# Side-chain substitutions in a minibinder against a Rothia DUF6318 protein

The site on the DUF6318 domain-containing protein from Rothia posed a problem of mixed chemistry. Aromatic and aliphatic side chains, which favor burial, lay among charged groups that are costly to strip of water without a partner. All structures and binding outcomes here were computed, not measured.

Target sequence: MSENSELGLYYSWAYASAGISYAMKTGDDTYIKQSGMTEGDQKLFKSIALLEETREGKYWEESGNFVYRLESDRPEKKGEEYSWPYQLQMFHGDFYVRNGEVHEIPENTDGWGQTVYSTGTLKARYLDGAWQMEGFFEGIATDVVGKPFDK

Starting binder, 72 residues: MEEIFKKLSKLIDEKLSDDQEYIKERAKINSEAILEVFSDDPEQIKRLLRRLFINVPQVEKEDLEKIIEEIN

The predicted pose of the binder on its target:
């Protein structure tokens, strides 16, 4: 994870991705904060995923799971910046609970719904002995991504 | 950014029907978060809002652009 290599970047990404999945289930962003994810991405995720409400038990989704998959075996490097395209599958499930009320999630497959597909590009630099990564939430949820995990 | 969010919320409410409550709520939550987190980076706000509304096709691109071009 701290190695200045493509493998080190891969493990840093894997650590951050696991931290996202954990936070989706628990509201606990400790591992995200310990990752190389930028402060901006951390703050954005905390807000859009309702992590504070989740931590307080006021919000939860039936599934609440994000799965990231890098689109290639290796990143592209330009200067000191690495670019690594990814696919994101967001599993929300059939319902969510907010403030004690159950709400149905629609079976929309080309936008927000029970399952949302997105793409993006991870941007990373090795700085001061650690990876700094951004772009975890800049993906596009479109039917063009469709079913990225069915290749 | 409060005024921009109010305009976006109104547009979302006008273009989506009452039975699309989940999509309305997600669009509003995410729009507010983008505006708050990146308040000092107008171009980042515009980029992320454009990406967000790809998943809300009921909101036409032209109507979205009229609102977000006010961001400076």
């Amino acid at each position: 994870m701290s190695e200045n290599s493509e493998l080190g970047l891969y493990y840093s990404w894997a650590y951050a991705s696991a931290g996202i999945s954990y936070a989706m289930k628990t509201g606990d962003d400790t591992y995200i904060k310990q990752s190389g994810m930028t402060e901006g991405d951390q703050k954005l995720f905390k807000s859009i995923a309702l992590l504070e409400e989740t931590r307080e038990g006021k919000y939860w989704e039936e599934s609440g799971n994000f799965v990231y998959r890098l689109e290639s075996d290796r990143p592209e490097k330009k200067g000191e910046e690495y670019s690594w395209p990814y696919q994101l599958q967001m599993f929300h499930g059939d319902f969510y609970v907010r403030n004690g009320e159950v709400h149905e999630i629609p079976e929309n497959t080309d936008g927000w719904g029970q399952t949302v597909y997105s793409t993006g590009t991870l941007k990373a630099r090795y700085l001061d002995g650690a990876w700094q990564m951004e772009g975890f939430f800049e993906g596009i949820a479109t039917d063009v991504v469709g079913k990225p995990f069915d290749k | 950014m409060e005024e921009i969010f109010k305009k976006l919320s109104k547009l979302i409410d006008e273009k989506l029907s009452d039975d699309q409550e989940y999509i309305k709520e997600r669009a509003k939550i995410n729009s507010e978060a983008i505006l708050e987190v990146f308040s000092d980076d107008p171009e980042q706000i515009k980029r992320l809002l454009r990406r967000l509304f790809i998943n809300v096709p009921q909101v036409e691109k032209e109507d979205l652009e009229k609102i977000i071009e006010e961001i400076n």

Each step altered the working design, meaning the best binder so far, and was compared with it. Substitutions were carried forward only where stated.

## Step 1: Ile23→Tyr + Arg26→Phe

Both original residues, in binder helix 2, rested against target Trp112, and Arg26 also hydrogen-bonded to the target's Ile48 backbone. The pair greatly weakened predicted binding, and no reliable complex emerged. Phenylalanine cannot donate that hydrogen bond, although the added tyrosine may also have fitted poorly.

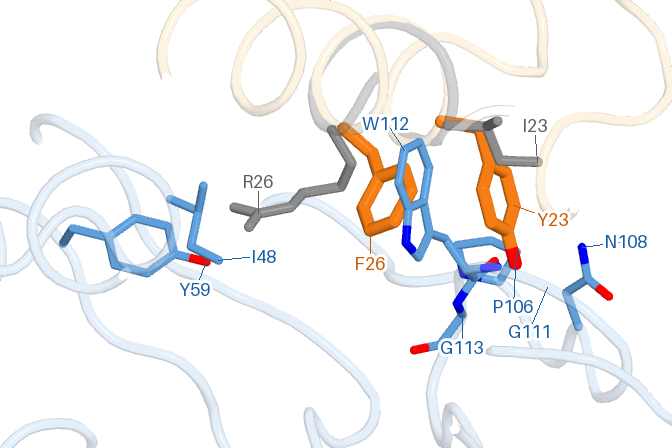
Ile23→Tyr + Arg26→Phe overlaid on the earlier pose near target Ile48 and Trp112, with old side chains gray, new ones orange and target residues blue. The close-ups each come from a single predicted structure, whose polar contacts are dashed; a bond that most other predictions lack is treated as absent in the text.

## Step 2: Leu48→Tyr + Arg51→Lys

In helix 3, Leu48 grazed target Glu138, while Arg51 formed a salt bridge with it. Predicted affinity improved, and this variant became the working design. Tyr48 reached target Leu44, Lys51 lay against target Ala141, and binder Asn55 met target Trp112. The added packing may have outweighed the lost salt bridge.

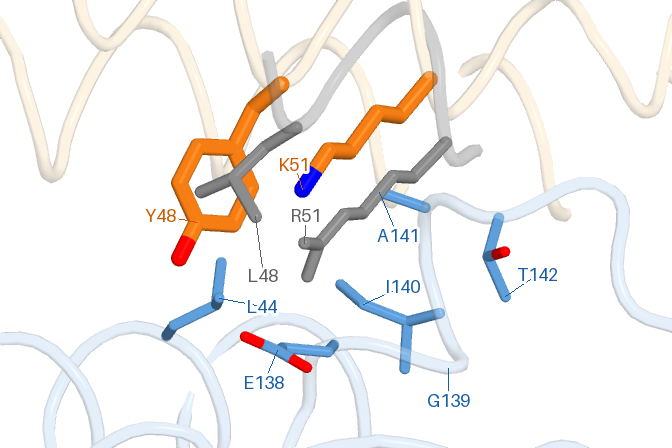
Leu48→Tyr + Arg51→Lys near target Leu44, Glu138 and Ala141.

## Step 3: Glu25→Leu + Ile29→Ala + Ile34→Val

Glu25 hydrogen-bonded to target Tyr96 and paired with target Arg98. Ile29 touched target Leu50, and Ile34 brushed target Leu44. The substitutions rendered the binder far less potent in prediction, with no dependable placement. Removing the carboxylate beside Arg98 while shrinking two hydrophobic residues plausibly cost both polar and nonpolar contact.

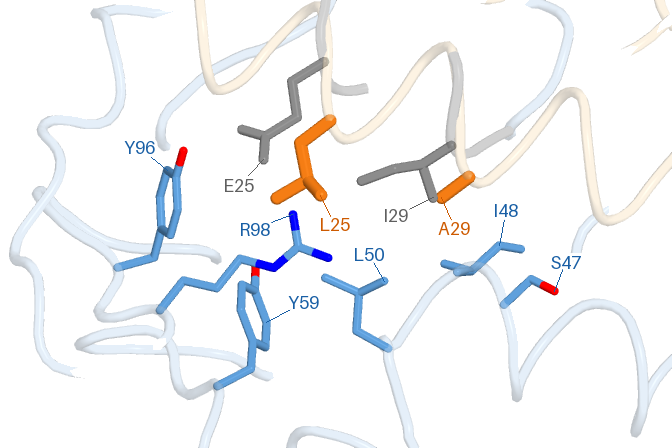
Glu25→Leu + Ile29→Ala near target Leu50, Tyr96 and Arg98.

## Step 4: Ile23→Tyr + Arg26→Asn + Ile54→Leu

Ile23 and Arg26 still met target Trp112, with Arg26 bonded to the target's Ile48 backbone, and Ile54 skimmed target Asp143. The modelled grip became much worse and the pose uncertain. Asparagine was probably too short to replace arginine, but Tyr23, shared with step 1, was equally suspect.

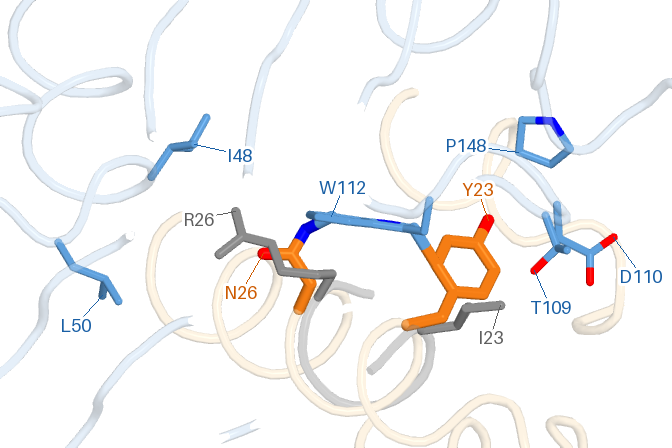
Ile23→Tyr + Arg26→Asn near target Ile48, Asp110 and Trp112.

## Step 5: Ala27→Leu + Gln44→Arg + Lys51→Arg

Ala27 scarcely reached target Trp112, Gln44 had no stable partner, and Lys51 touched target Ala141. Together the substitutions strengthened predicted binding and were kept. Leu27 settled against Trp112, Arg44 paired with target Glu134, and Arg51 engaged target Thr119 and Asp143. Fuller coverage of the indole ring and better charge complementarity could both have contributed.

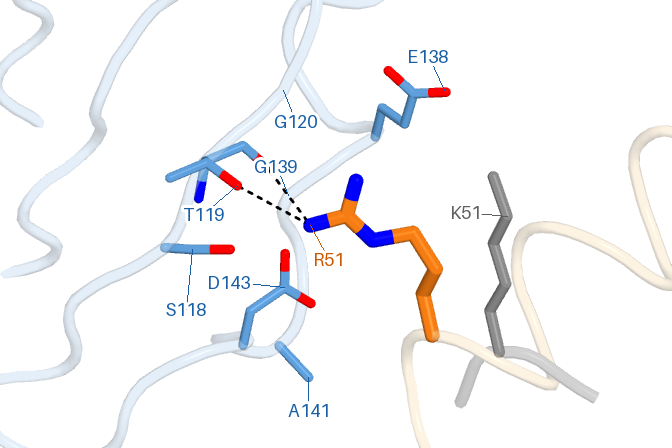
Lys51→Arg near target Thr119, Glu138 and Asp143.

## Step 6: Val37→Ala + Leu52→Glu

Val37 sat against Gly40, Lys43 and Leu44 of a target helix, and Leu52 against target Trp112. Computed affinity declined sharply, leaving no credible bound arrangement. Alanine probably underfilled the first contact, while glutamate would have brought an unpaired charge to a hydrophobic surface.

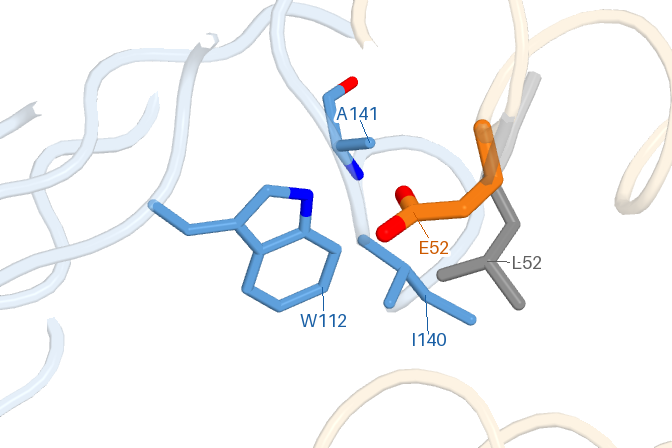
Leu52→Glu overlaid on the earlier pose near target Trp112, Ile140 and Ala141.

## Step 7: Glu25→Ala + Phe38→Tyr + Arg47→Lys

Glu25 held target Tyr96 and Arg98, Phe38 covered target Gly40 and Leu44, and Arg47 paired with target Glu138. The variant was predicted to be far less potent. Tyr38 and Lys47 preserved their predecessors' contacts, whereas Ala25 had no steady partner, making the missing carboxylate the likeliest cause.

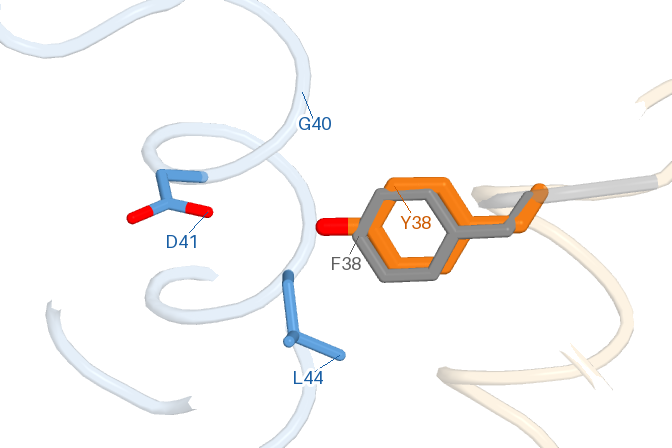
Phe38→Tyr near target Gly40, Asp41 and Leu44.

## Step 8: Ile23→Lys + Tyr48→Leu + Glu69→Asp

Ile23 contacted target Trp112, Tyr48 lay on target Leu44 and Glu138, and Glu69 had no steady target contact. This binder gripped better in the model and became the working design.

Lys23 retained the Trp112 contact and hydrogen-bonded to the target's Asp110 backbone, while Leu48 and Asp69 made little or no contact. Binder Gln20 also bonded to Asp110, Tyr22 gained contact with Trp112, and Arg44 paired with target Asp41. Lysine plausibly suited this loop because its hydrocarbon stem could cover the ring while its amine reached a polar partner.

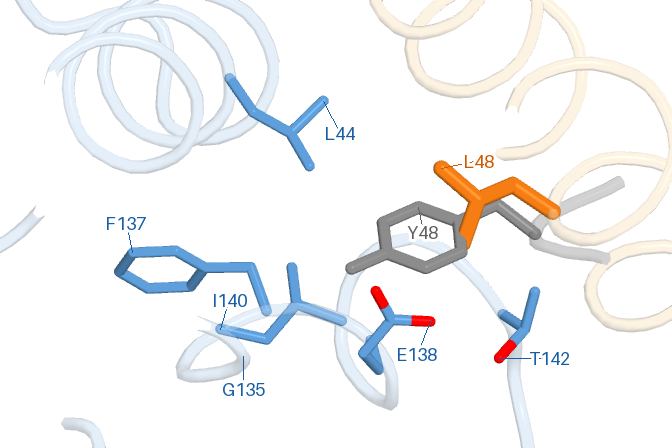
Tyr48→Leu near target Leu44, Phe137 and Glu138.

## Step 9: Asn30→Lys + Val37→Ile + Ile54→Arg

Asn30 touched target Ile48 and bonded to the target's Ile140 backbone. Val37 met target Gly40, Lys43 and Leu44, and Ile54 grazed target Asp143. These changes greatly weakened predicted binding, although Lys30 kept the backbone bond and Arg54 paired with Asp143. Ile37 lost Gly40, and binder Lys23 lost its hydrogen bond, suggesting that the larger residues shifted the fit.

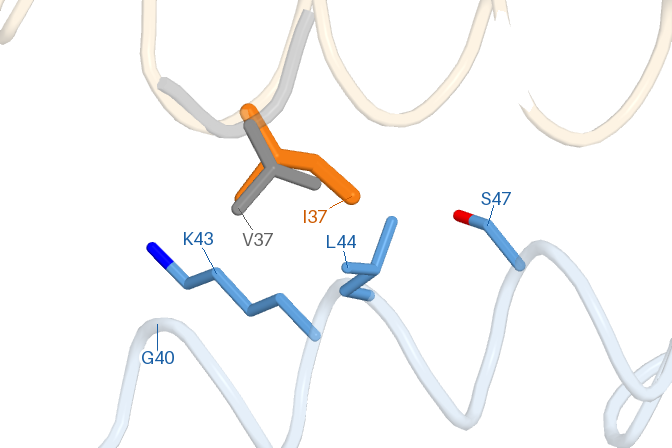
Val37→Ile near target Gly40, Lys43 and Leu44.

## Step 10: Glu25→Ala + Leu27→Thr + Leu52→Ala

Glu25 engaged target Tyr96 and Arg98, and both leucines lay against target Trp112. Predicted affinity fell steeply. Ala25 only brushed Tyr96, and Thr27 and Ala52 hardly reached Trp112, so the shorter side chains apparently loosened two regions at once.

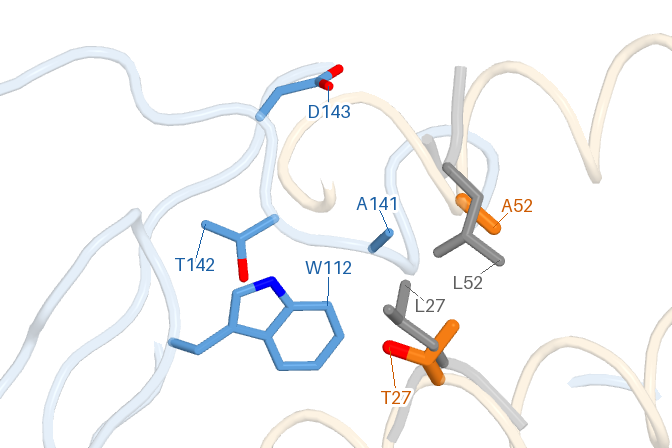
Leu27→Thr + Leu52→Ala near target Trp112 and Ala141.

## Step 11: Lys23→Leu + Ile29→Lys + Asn55→Arg

Lys23 spanned target Asp110 and Trp112, Ile29 lightly touched target Leu50 and Arg98, and loop residue Asn55 met target Val145. The substitutions rendered the modelled binder much less potent, with its position unresolved. Leu23 could not supply lysine's hydrogen bond, and Lys29 may have been repelled by Arg98.

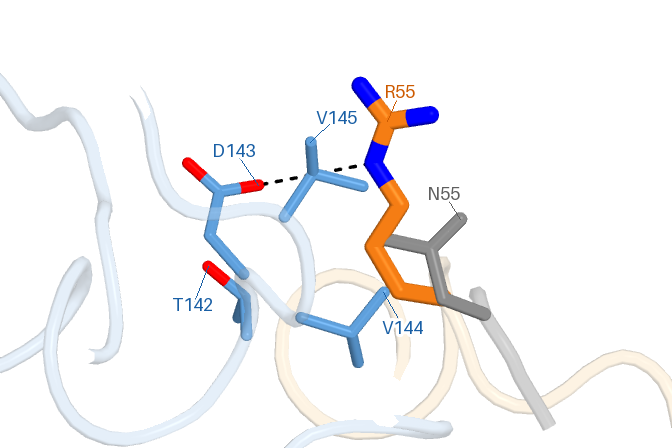
Asn55→Arg near target Asp143, Val144 and Val145.

## Step 12: Lys23→Tyr + Leu27→Phe + Leu48→Arg

Lys23 and Leu27 shared target Trp112, with Lys23 also bonded to target Asp110. Leu48 skimmed target Glu138 and Ala141. The predicted grip was far worse, and no trustworthy pose was found. Two rigid rings may have crowded Trp112, consistent with the earlier Tyr23 variants, though Arg48 could have contributed.

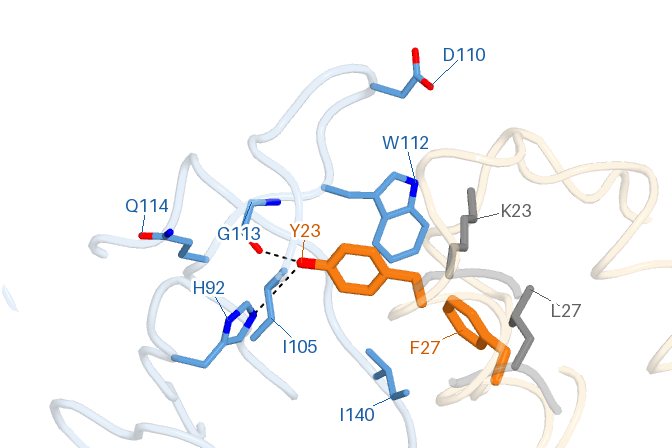
Lys23→Tyr + Leu27→Phe near target Asp110 and Trp112.

## Step 13: Tyr22→Met + Leu27→Asn

Tyr22 nestled among target Tyr96, Ile105, Pro106, Trp112 and Gly113, while Leu27 adjoined Trp112. The pair severely weakened predicted binding and left the docking uncertain. Flexible methionine probably filled the ring's place poorly, and polar asparagine offered the tryptophan little hydrophobic surface.

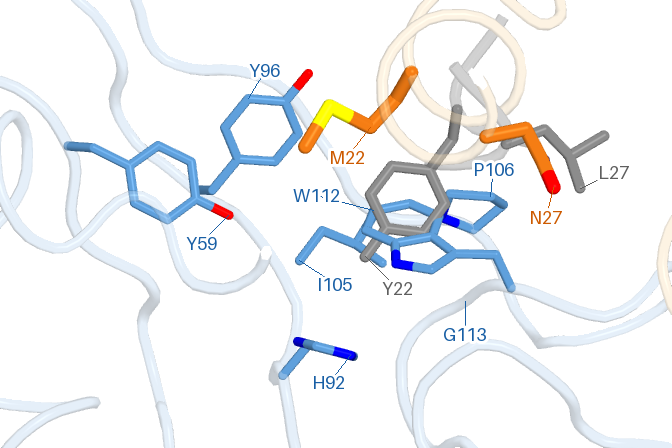
Tyr22→Met + Leu27→Asn near target Tyr96, Ile105, Pro106 and Trp112.

## Step 14: Gln20→Thr + Arg44→Asn + Arg51→Met

Gln20 bonded to target Asp110, Arg44 paired with target Asp41 and Glu138, and Arg51 bonded to the target's Thr119 backbone. Computed affinity dropped far below that of the working design. Thr20 touched target Pro106, Met51 touched target Thr142, and Asn44 found no stable partner. The new packing apparently could not replace the polar links.

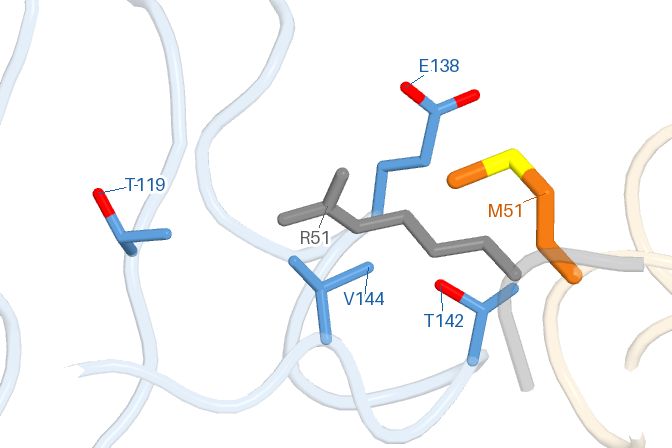
Arg51→Met near target Thr119, Glu138 and Thr142.

## Step 15: Ile29→Trp + Asn30→Gly

Ile29 grazed target Ser47, Ile48, Leu50 and Arg98, while Asn30 linked target Ile48 and Ile140. The variant was far less potent in prediction. Trp29 lay against Leu50 and Arg98, but Gly30 lost contact, as did binder Glu25 with Arg98, Arg26 with the Ile48 backbone and Leu27 with target Trp112. The bulky ring may have displaced its neighbors, or glycine may have loosened helix 2.

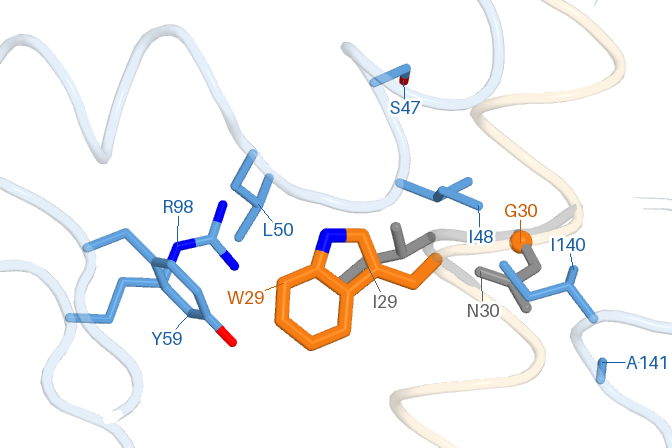
Ile29→Trp + Asn30→Gly near target Ile48, Leu50, Arg98 and Ile140.

## Step 16: Tyr22→Ala + Arg44→Asn + Leu48→Arg

Tyr22 occupied the patch around target Pro106, Arg44 bridged target Asp41 and Glu138, and Leu48 was peripheral. The modelled binder gripped much worse. Ala22 retained only target Trp112, Asn44 had no steady partner, and Arg48 merely brushed target Leu44 and Phe137. Losing both the ring and the salt bridges probably explained the decline.

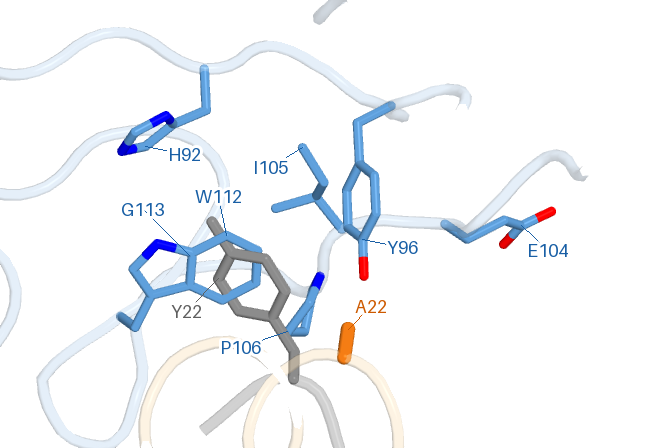
Tyr22→Ala near target Tyr96, Ile105, Pro106 and Trp112.

## Step 17: Lys6→Glu + Lys23→Leu

Lys6, in helix 1, had no steady target contact, whereas Lys23 engaged target Asp110 and Trp112. The pair weakened predicted binding. Glu6 likewise stayed out of contact, and Leu23 kept Trp112 but lost Asp110. This suggested that lysine's amine mattered at position 23, although an effect of reversing the charge at position 6 could not be excluded.

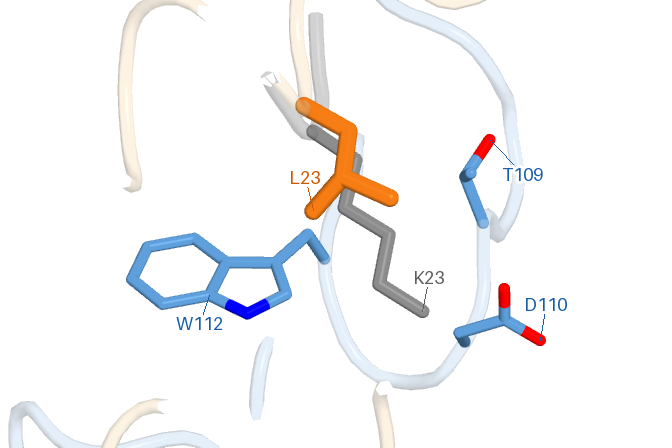
Lys23→Leu near target Thr109, Asp110 and Trp112.

## Step 18: Gln20→Arg + Val37→Ile + Leu52→Ile

Gln20 bonded to target Asp110, Val37 met the target helix around Lys43, and Leu52 touched target Trp112 and Ala141. Predicted affinity declined sharply, even though Arg20 formed a salt bridge with Asp110 and Ile37 kept valine's contacts. Ile52 moved to target Ile140, binder Tyr22 lost Trp112, and Lys23 lost its hydrogen bond. Poorer packing around the tryptophan was a plausible cause.

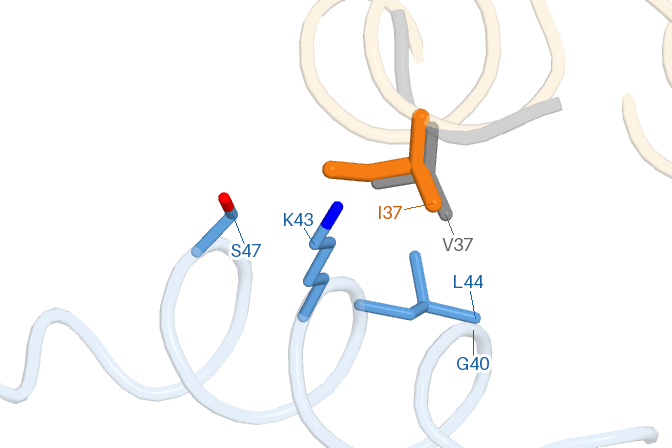
Val37→Ile near target Gly40, Lys43 and Leu44.

## The final design

The step 8 design was the best overall, with a confidently modelled interface and far better predicted binding than the start. It carried Ile23→Lys + Ala27→Leu + Gln44→Arg + Glu69→Asp, positions 48 and 51 having reverted.

Final sequence: MEEIFKKLSKLIDEKLSDDQEYKKERLKINSEAILEVFSDDPERIKRLLRRLFINVPQVEKEDLEKIIDEIN

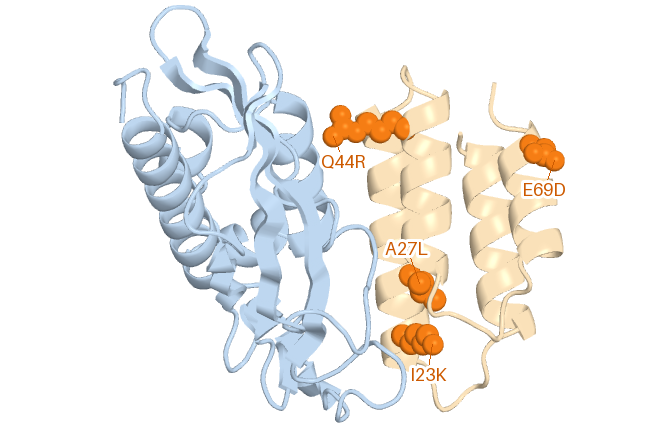
The final complex, with the target pale blue, the binder pale orange and side chains that differ from the start as orange spheres.

## What the predictions favored at this site

Because substitutions always came in groups, these preferences were inferred. The predictions favored enclosing target Trp112 with an aromatic ring at binder position 22, leucines at 27 and 52, and the long stems of Lys23 and Arg26. Those two residues also bonded to the target backbone, as did Asn30 and Arg51, while Gln20 reached target Asp110.

Matched charges flanked this core, with binder Glu25 facing target Arg98, and binder Arg44 and Arg47 facing the acidic surface around target Glu138. Compact Val37 and aromatic Phe38 covered the target helix at Gly40 and Leu44.

The predictions disfavored variants that shortened or polarized the hydrophobic residues around Trp112, added rings at 23 or 27, removed the charge at 25 or 44, or resized Val37. New salt bridges did not rescue variants that lost packing and hydrogen bonds at the tryptophan loop.